Q: The target is a bacterial winged helix DNA-binding domain protein.

Target sequence: MMSYGKALFFVLNGAGVLIMIQDPQPQRYLTDADELVFLVEEVPRKLRRLFDSSTARFGLTRTQWRALAYMFRTPGLTQTELAKCLELERASVGRVIDQLEEADYVVRRAVKGNRRVWTLHLLPKAIRILPALRSEADTVYARLLAGIPAADLITVKNLLAAMSANLE

Starting minibinder: MKKFTKEEVDELIKNGENPLQAMLDEAQYVLDNDPDLDPDDEEGFDEILEELSKENYELFSDILMHFL

Here is the predicted structure of the unmutated complex.
Amino acid sequence: MMSYGKALFFVLNGAGVLIMIQDPQPQRYLTDADELVFLVEEVPRKLRRLFDSSTARFGLTRTQWRALAYMFRTPGLTQTELAKCLELERASVGRVIDQLEEADYVVRRAVKGNRRVWTLHLLPKAIRILPALRSEADTVYARLLAGIPAADLITVKNLLAAMSANLE
Amino acid sequence: MKKFTKEEVDELIKNGENPLQAMLDEAQYVLDNDPDLDPDDEEGFDEILEELSKENYELFSDILMHFL
């Protein structure tokens, strides 16, 4: 009768060495590598969800916020270039820009000598909200990193950079 | 119009301050010190802020990249 319930479990590490672990209850079908990859995908997904909530408080959709951020990064960005940045069809981007113009966040200006090309420019109303949006992001980062010692953050950053470089 | 340096931005971050807010604060400082403008002049503030943004967009755009 197996009444004392202890078990020895082994997993392969990155070097192909079996290591003993404590019983990984409940039933674990994932390797350590599977679990790591799952977490690497989960954290940015949770971050994006929280950031989307932050932009909604300013009356902006994620697409509208991304449009503003791209325009801030590239003064005089064309509508065609913005469509590529957002990975949207030109008509969809046109509607986003129309909404931002209606809200006084953006203005279209015709390119001199080519009346079919519009450049996009942030208005001061959009620039004025950028600090508050950054502050919301900082709050989310503080939640993410709460209780993690600075030395561990350095280690995690270096390991993630190494993983990124492995996939070049 | 003021061009922020990377060192100034890094010092702001180190002190727990918001560099984008520093740009808005600079616009107010310029407005406050213009003898021809009312310190409450929103159009004047907006014009100054727009010029500061144009002068500093490269430095401050990296701060926004995390939302993309």

All structures and binding outcomes here are computed predictions, with no measurements behind them.

In the binder's third helix, L64 rests against the target's W65, F72 and L130. Any binding benefit from L64D?

A: No predicted benefit, and no harm. Aspartate gives up those hydrophobic contacts, while its backbone hydrogen-bonds to target R134. New contacts from binder L20 and F67 may compensate. L64 stays.

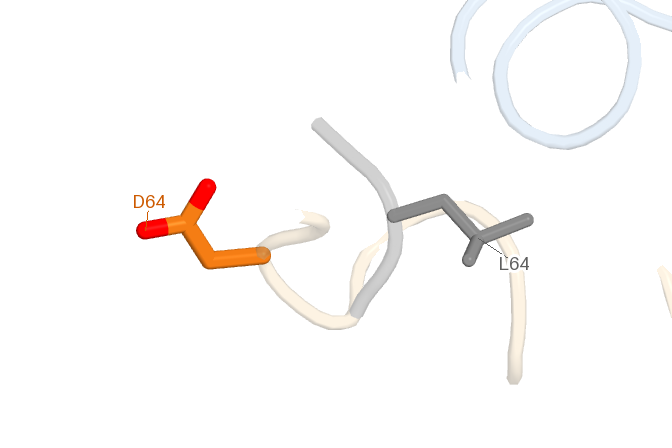
L64D, with the old binder overlaid on the new pose, old side chain gray and new orange; target residues, blue elsewhere, are too distant to draw. Each close-up shows one of several predicted models, with close polar atoms joined by dashes; the text goes by what most predictions agree on, which may be fewer bonds.

Q: S53, in the same helix, touches target I127. Is binding better after S53L, or not?

A: Not. It's predicted to be worse, and the binder has no reliable placement. Leucine may be too bulky here.

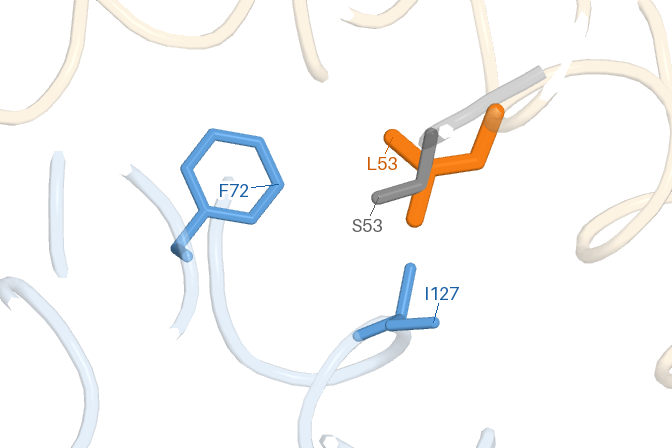
S53L with target F72 and I127.

Q: M65, in the binder's tail, leans on target R73. Does the M65L design bind more tightly than the best design so far?

A: No, predicted binding is essentially unchanged. Leucine only grazes R73, suggesting that this contact matters little.

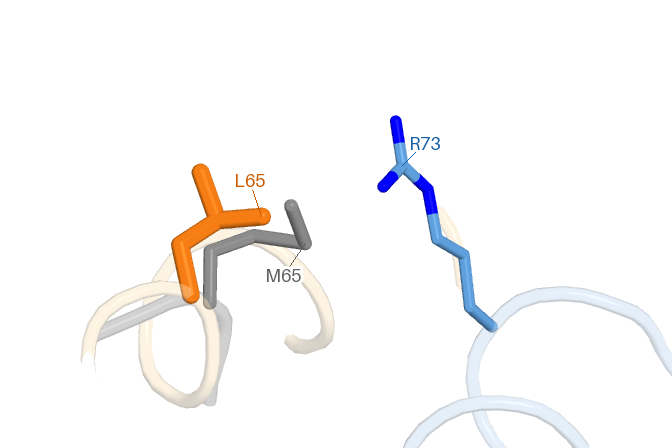
M65L with target R73.

Q: Y57, in the third helix, meets target P75. Briefly, how does Y57M change binding?

A: It leaves modelled binding as is. Methionine also reaches that loop proline, so an aromatic ring seems unnecessary.

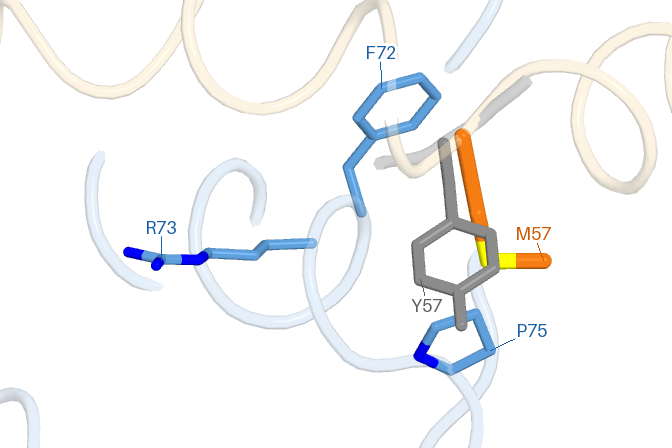
Y57M with target F72, R73 and P75.

Q: The tail's F67 sits among target F51, W65, L133 and A137. Might F67W be expected to bind more poorly?

A: No, similar binding is expected. Tryptophan keeps those partners and adds target R134, so the site apparently accepts a larger ring without rewarding it.

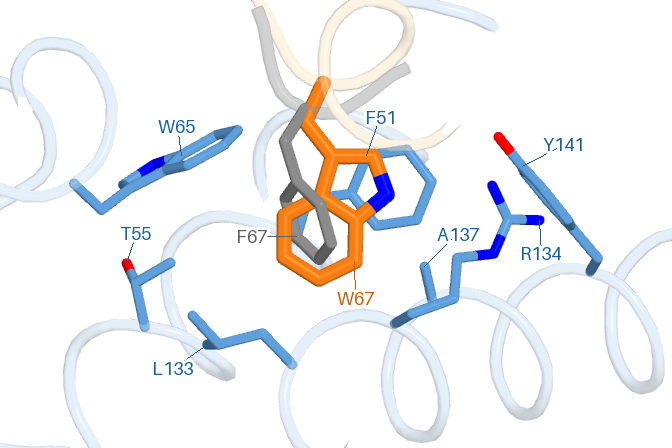
F67W with target F51, T55, W65, L133, R134, A137 and Y141.

Q: E50, in the third helix, just brushes target R109, L122, P124 and I127. Any benefit from E50F?

A: None. It's a predicted liability, with no dependable binding arrangement. A rigid ring may fit this spot poorly. The starting sequence remains the best design so far.

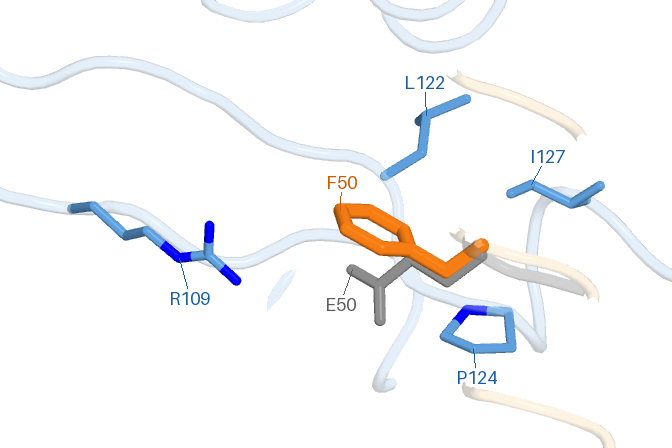
E50F with target R109, L122, P124 and I127.

Q: I63, late in that helix, touches target R134 and hydrogen-bonds to it through the backbone. Is binding better after I63Y, or not?

A: Better, yes, in the prediction, and I63Y is carried forward. Tyrosine keeps both interactions, while binder L49 loses touch with target R128. The contacts don't explain the gain.

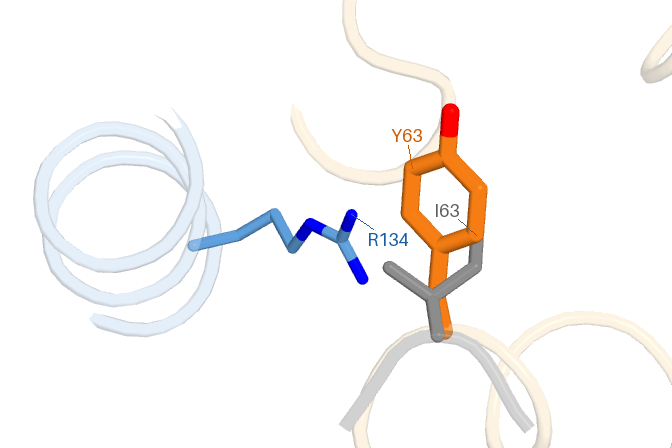
I63Y with target R134.

Q: Back in the tail, F67 still meets target F51, W65, L133 and A137. Does the F67P design bind more tightly?

A: No, computed binding is about level. Proline keeps target W65 and trades the others for R66 and A69. The tail seems able to settle in several ways, and F67 stays.

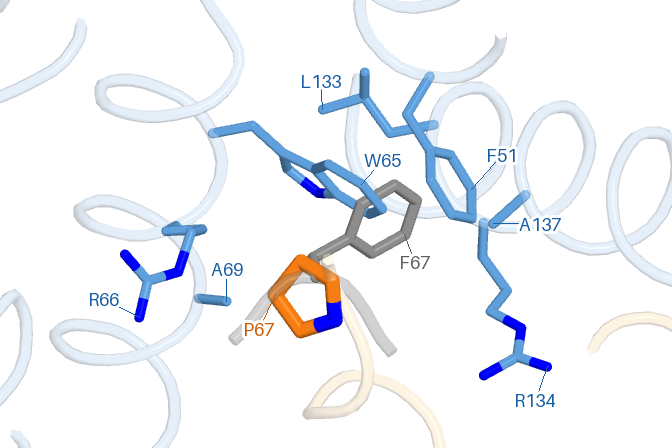
F67P with target F51, W65, R66, A69, L133, R134 and A137.

Q: Binder E50 now rests on target P124. What does E50M do to binding?

A: It boosts predicted binding greatly, and joins I63Y. Methionine lies against target L123, P124 and I127. Binder M23 and Y57 also reach target F72, and L49 regains target R128. A flexible, uncharged chain probably follows this hydrophobic patch better than charged glutamate or rigid phenylalanine.

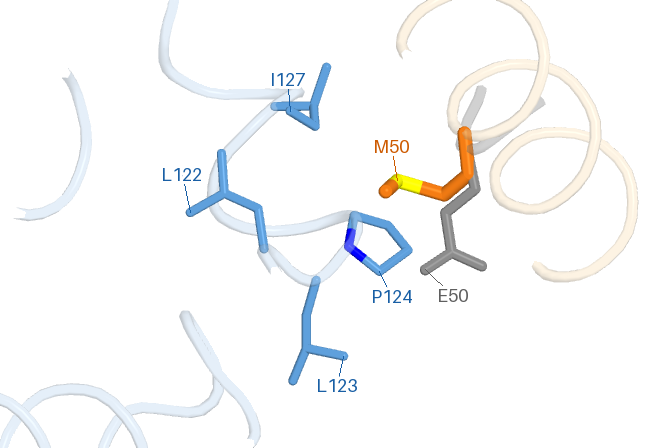
E50M with target L122, L123, P124 and I127.

Q: With binder Y57 now touching target F72 and P75, might Y57H bind more poorly?

A: No, the prediction is for similar binding. Histidine keeps both contacts and hydrogen-bonds to the backbone of target R73, which may only repay the cost of displacing water. Y57 stays.

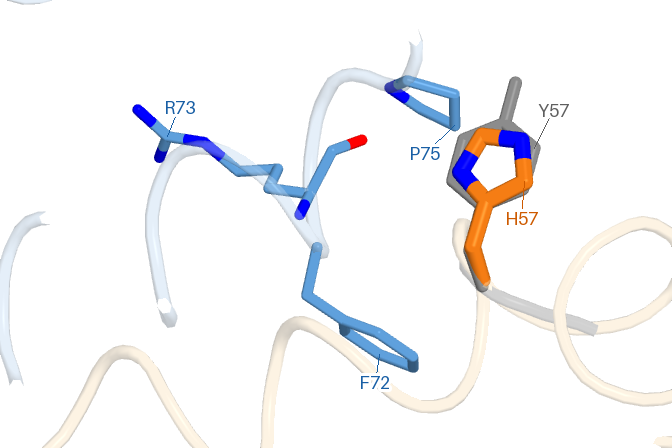
Y57H with target F72, R73 and P75.

Q: F60, in the third helix, presses on target F72. Any benefit from F60L?

A: Yes, a predicted benefit, and the replacement is kept. Leucine still meets F72, and binder L20 now reaches it too, although L68 loses a backbone hydrogen bond to target R66. The smaller side chain may let both helices close around F72.

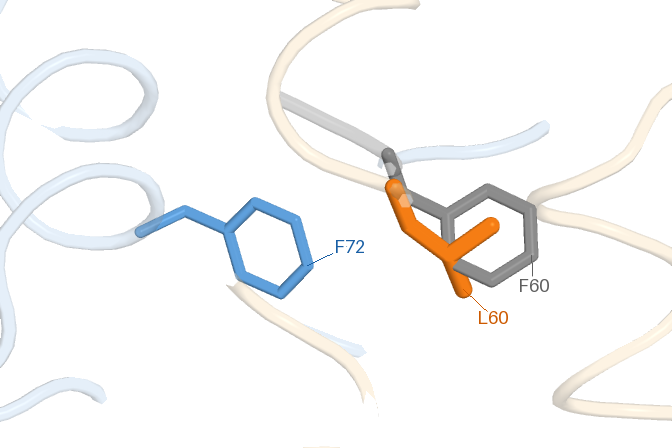
F60L with target F72.

Q: L20, in the binder's second helix, spans target F72, L130, P131 and R134. Is binding better after L20V, or not?

A: Not. It's predicted to be far worse. Valine retains only L130 and P131, and binder N18 also slips off R134. Leucine's extra reach probably matters for bridging these target helices.

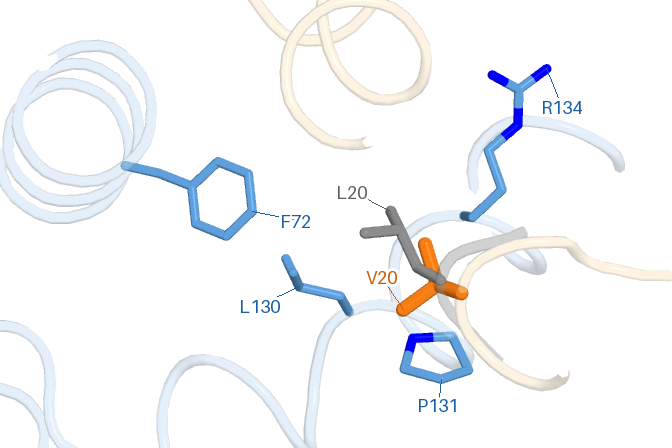
L20V with target F72, L130, P131 and R134.

Q: L68, at the binder's tip, now touches target W65 and R66. Does L68I give tighter binding than the best design so far?

A: No, modelled binding hardly moves. Isoleucine holds R66 and lets go of W65, suggesting that the terminal residue's exact shape matters little. L68 stays.

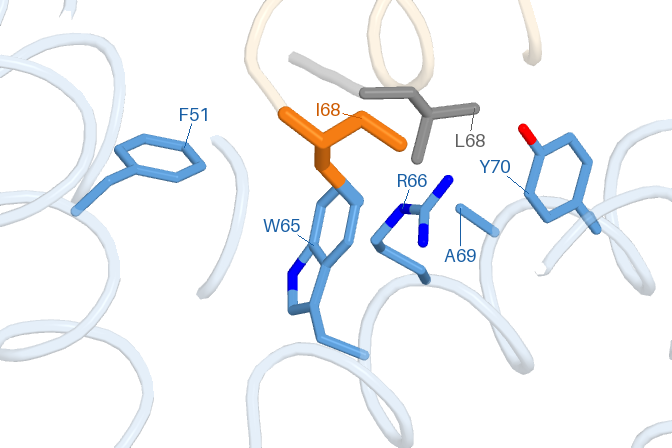
L68I with target F51, W65, R66, A69 and Y70.

Q: D46, early in the third helix, touches target P124 and forms a salt bridge with R128. How does D46W change binding?

A: It erodes predicted binding severely, leaving no trustworthy pose. Tryptophan cannot form the salt bridge, and its bulk probably crowds the site.

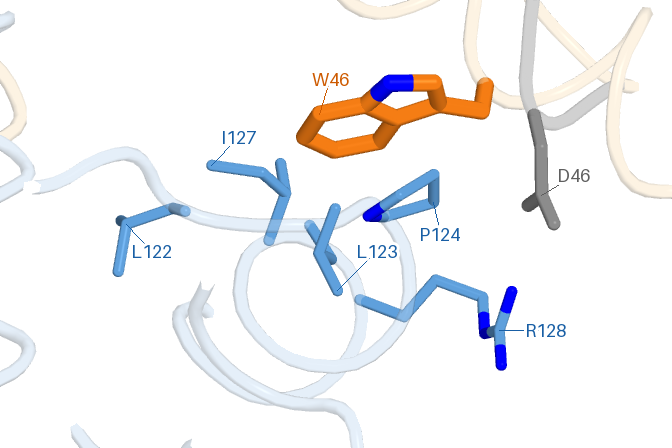
D46W overlaid on the earlier pose, with target L122, L123, P124, I127 and R128.

Q: Might D46Y, replacing that same aspartate beside target P124 and R128, bind more poorly?

A: Yes, far poorer binding is expected, and the placement is again uncertain. Despite its hydroxyl, tyrosine likely poses the same size problem.

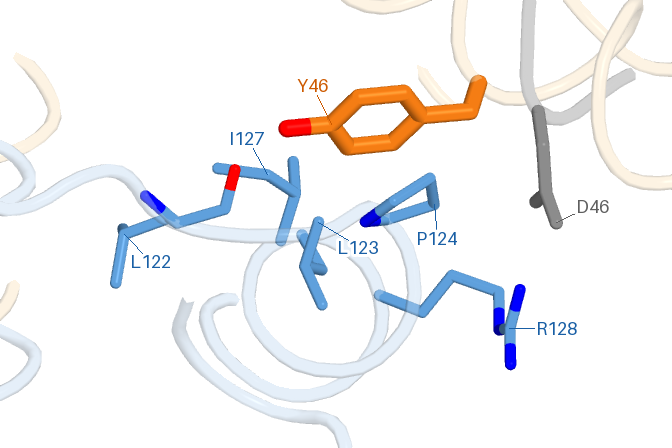
D46Y overlaid on the earlier pose, with target L122, L123, P124, I127 and R128.

Q: Binder L60 sits against target F72. Any benefit from L60V?

A: None. It's a large predicted liability. Valine still touches F72, but binder L20 loses it, and N18 and F45 lose packing against target R134 and R128 respectively, despite gains elsewhere. Valine may be too short, and its branching near the backbone suits helices less well.

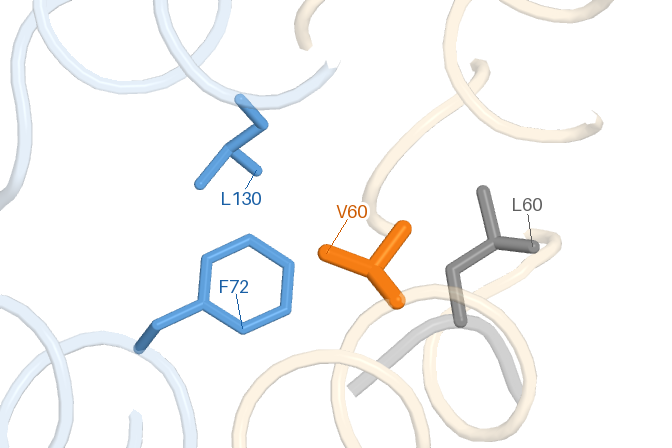
L60V with target F72 and L130.

Q: L49, in the third helix, lies against target I127 and R128. Is binding better after L49H, or not?

A: Not. Computed binding is much worse, with no convincing complex. A polar ring probably matches I127 and the hydrocarbon stem of R128 poorly.

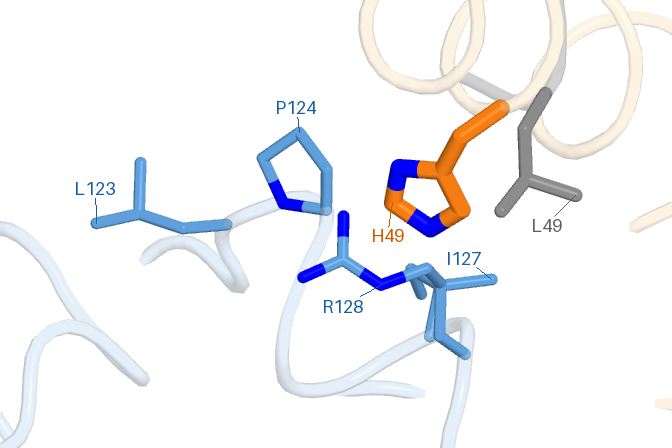
L49H overlaid on the earlier pose, with target L123, P124, I127 and R128.

Q: Binder D46 still touches target P124 and pairs with R128. Does the D46N design bind more tightly?

A: No, predicted binding is essentially the same. Asparagine keeps P124 and hydrogen-bonds to R128, so compact size and polarity appear more important than charge. D46 stays.

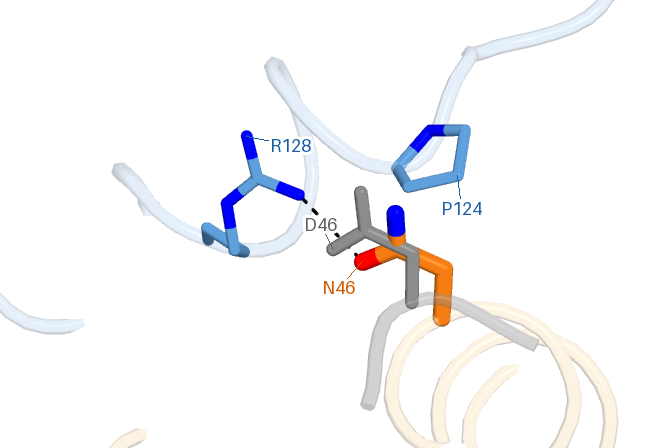
D46N with target P124 and R128.

Q: N18, in the loop before the second helix, hydrogen-bonds to the backbone of target P131 and touches R134. What does N18Y do to binding?

A: It sharply erodes modelled binding. Tyrosine touches target R134, S135 and D138 and hydrogen-bonds to D138, but the P131 bond disappears and binder L20 loses R134. That backbone bond may position the second helix in a way the new contacts cannot.

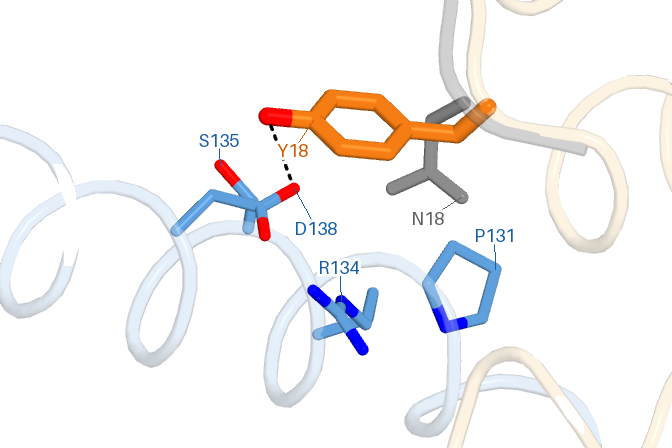
N18Y with target P131, R134, S135 and D138.

Q: Which design ranks best overall?

A: E50M+F60L+I63Y, which is predicted to bind far better than the start, with a confidently modelled interface.

Its sequence: MKKFTKEEVDELIKNGENPLQAMLDEAQYVLDNDPDLDPDDEEGFDEILMELSKENYELLSDYLMHFL

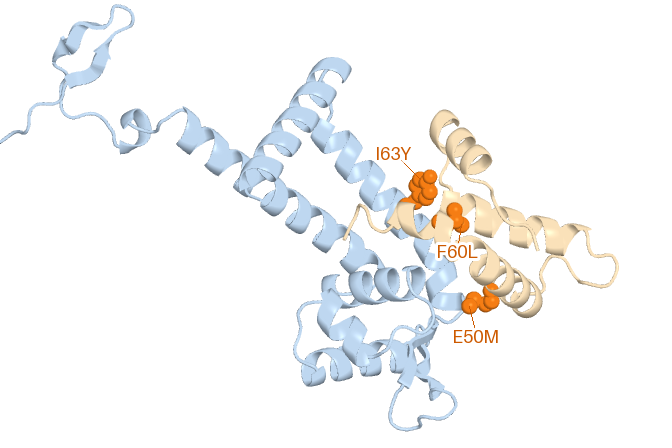
The final complex, target pale blue and binder pale orange, with the E50M+F60L+I63Y side chains as orange spheres.

Q: What does this target want from a binder?

A: The predictions favor well-fitted hydrophobic side chains over the target's F72 and its stretch from P124 to P131. On the binder, that means leucine at 20, 49 and 60 and flexible methionine at 50. Tyrosine is favored at 63, near target R134, for reasons that remain unclear.

Compact polar residues flank this core: asparagine at binder position 18 for the backbone of target P131, and aspartate or asparagine at 46 for target R128. Binder positions 57, 64, 65, 67 and 68 tolerate the replacements tried.

The predictions argue against aromatic rings at 18, 46 and 50, histidine at 49, leucine at 53, and shortening the leucines at 20 or 60 to valine.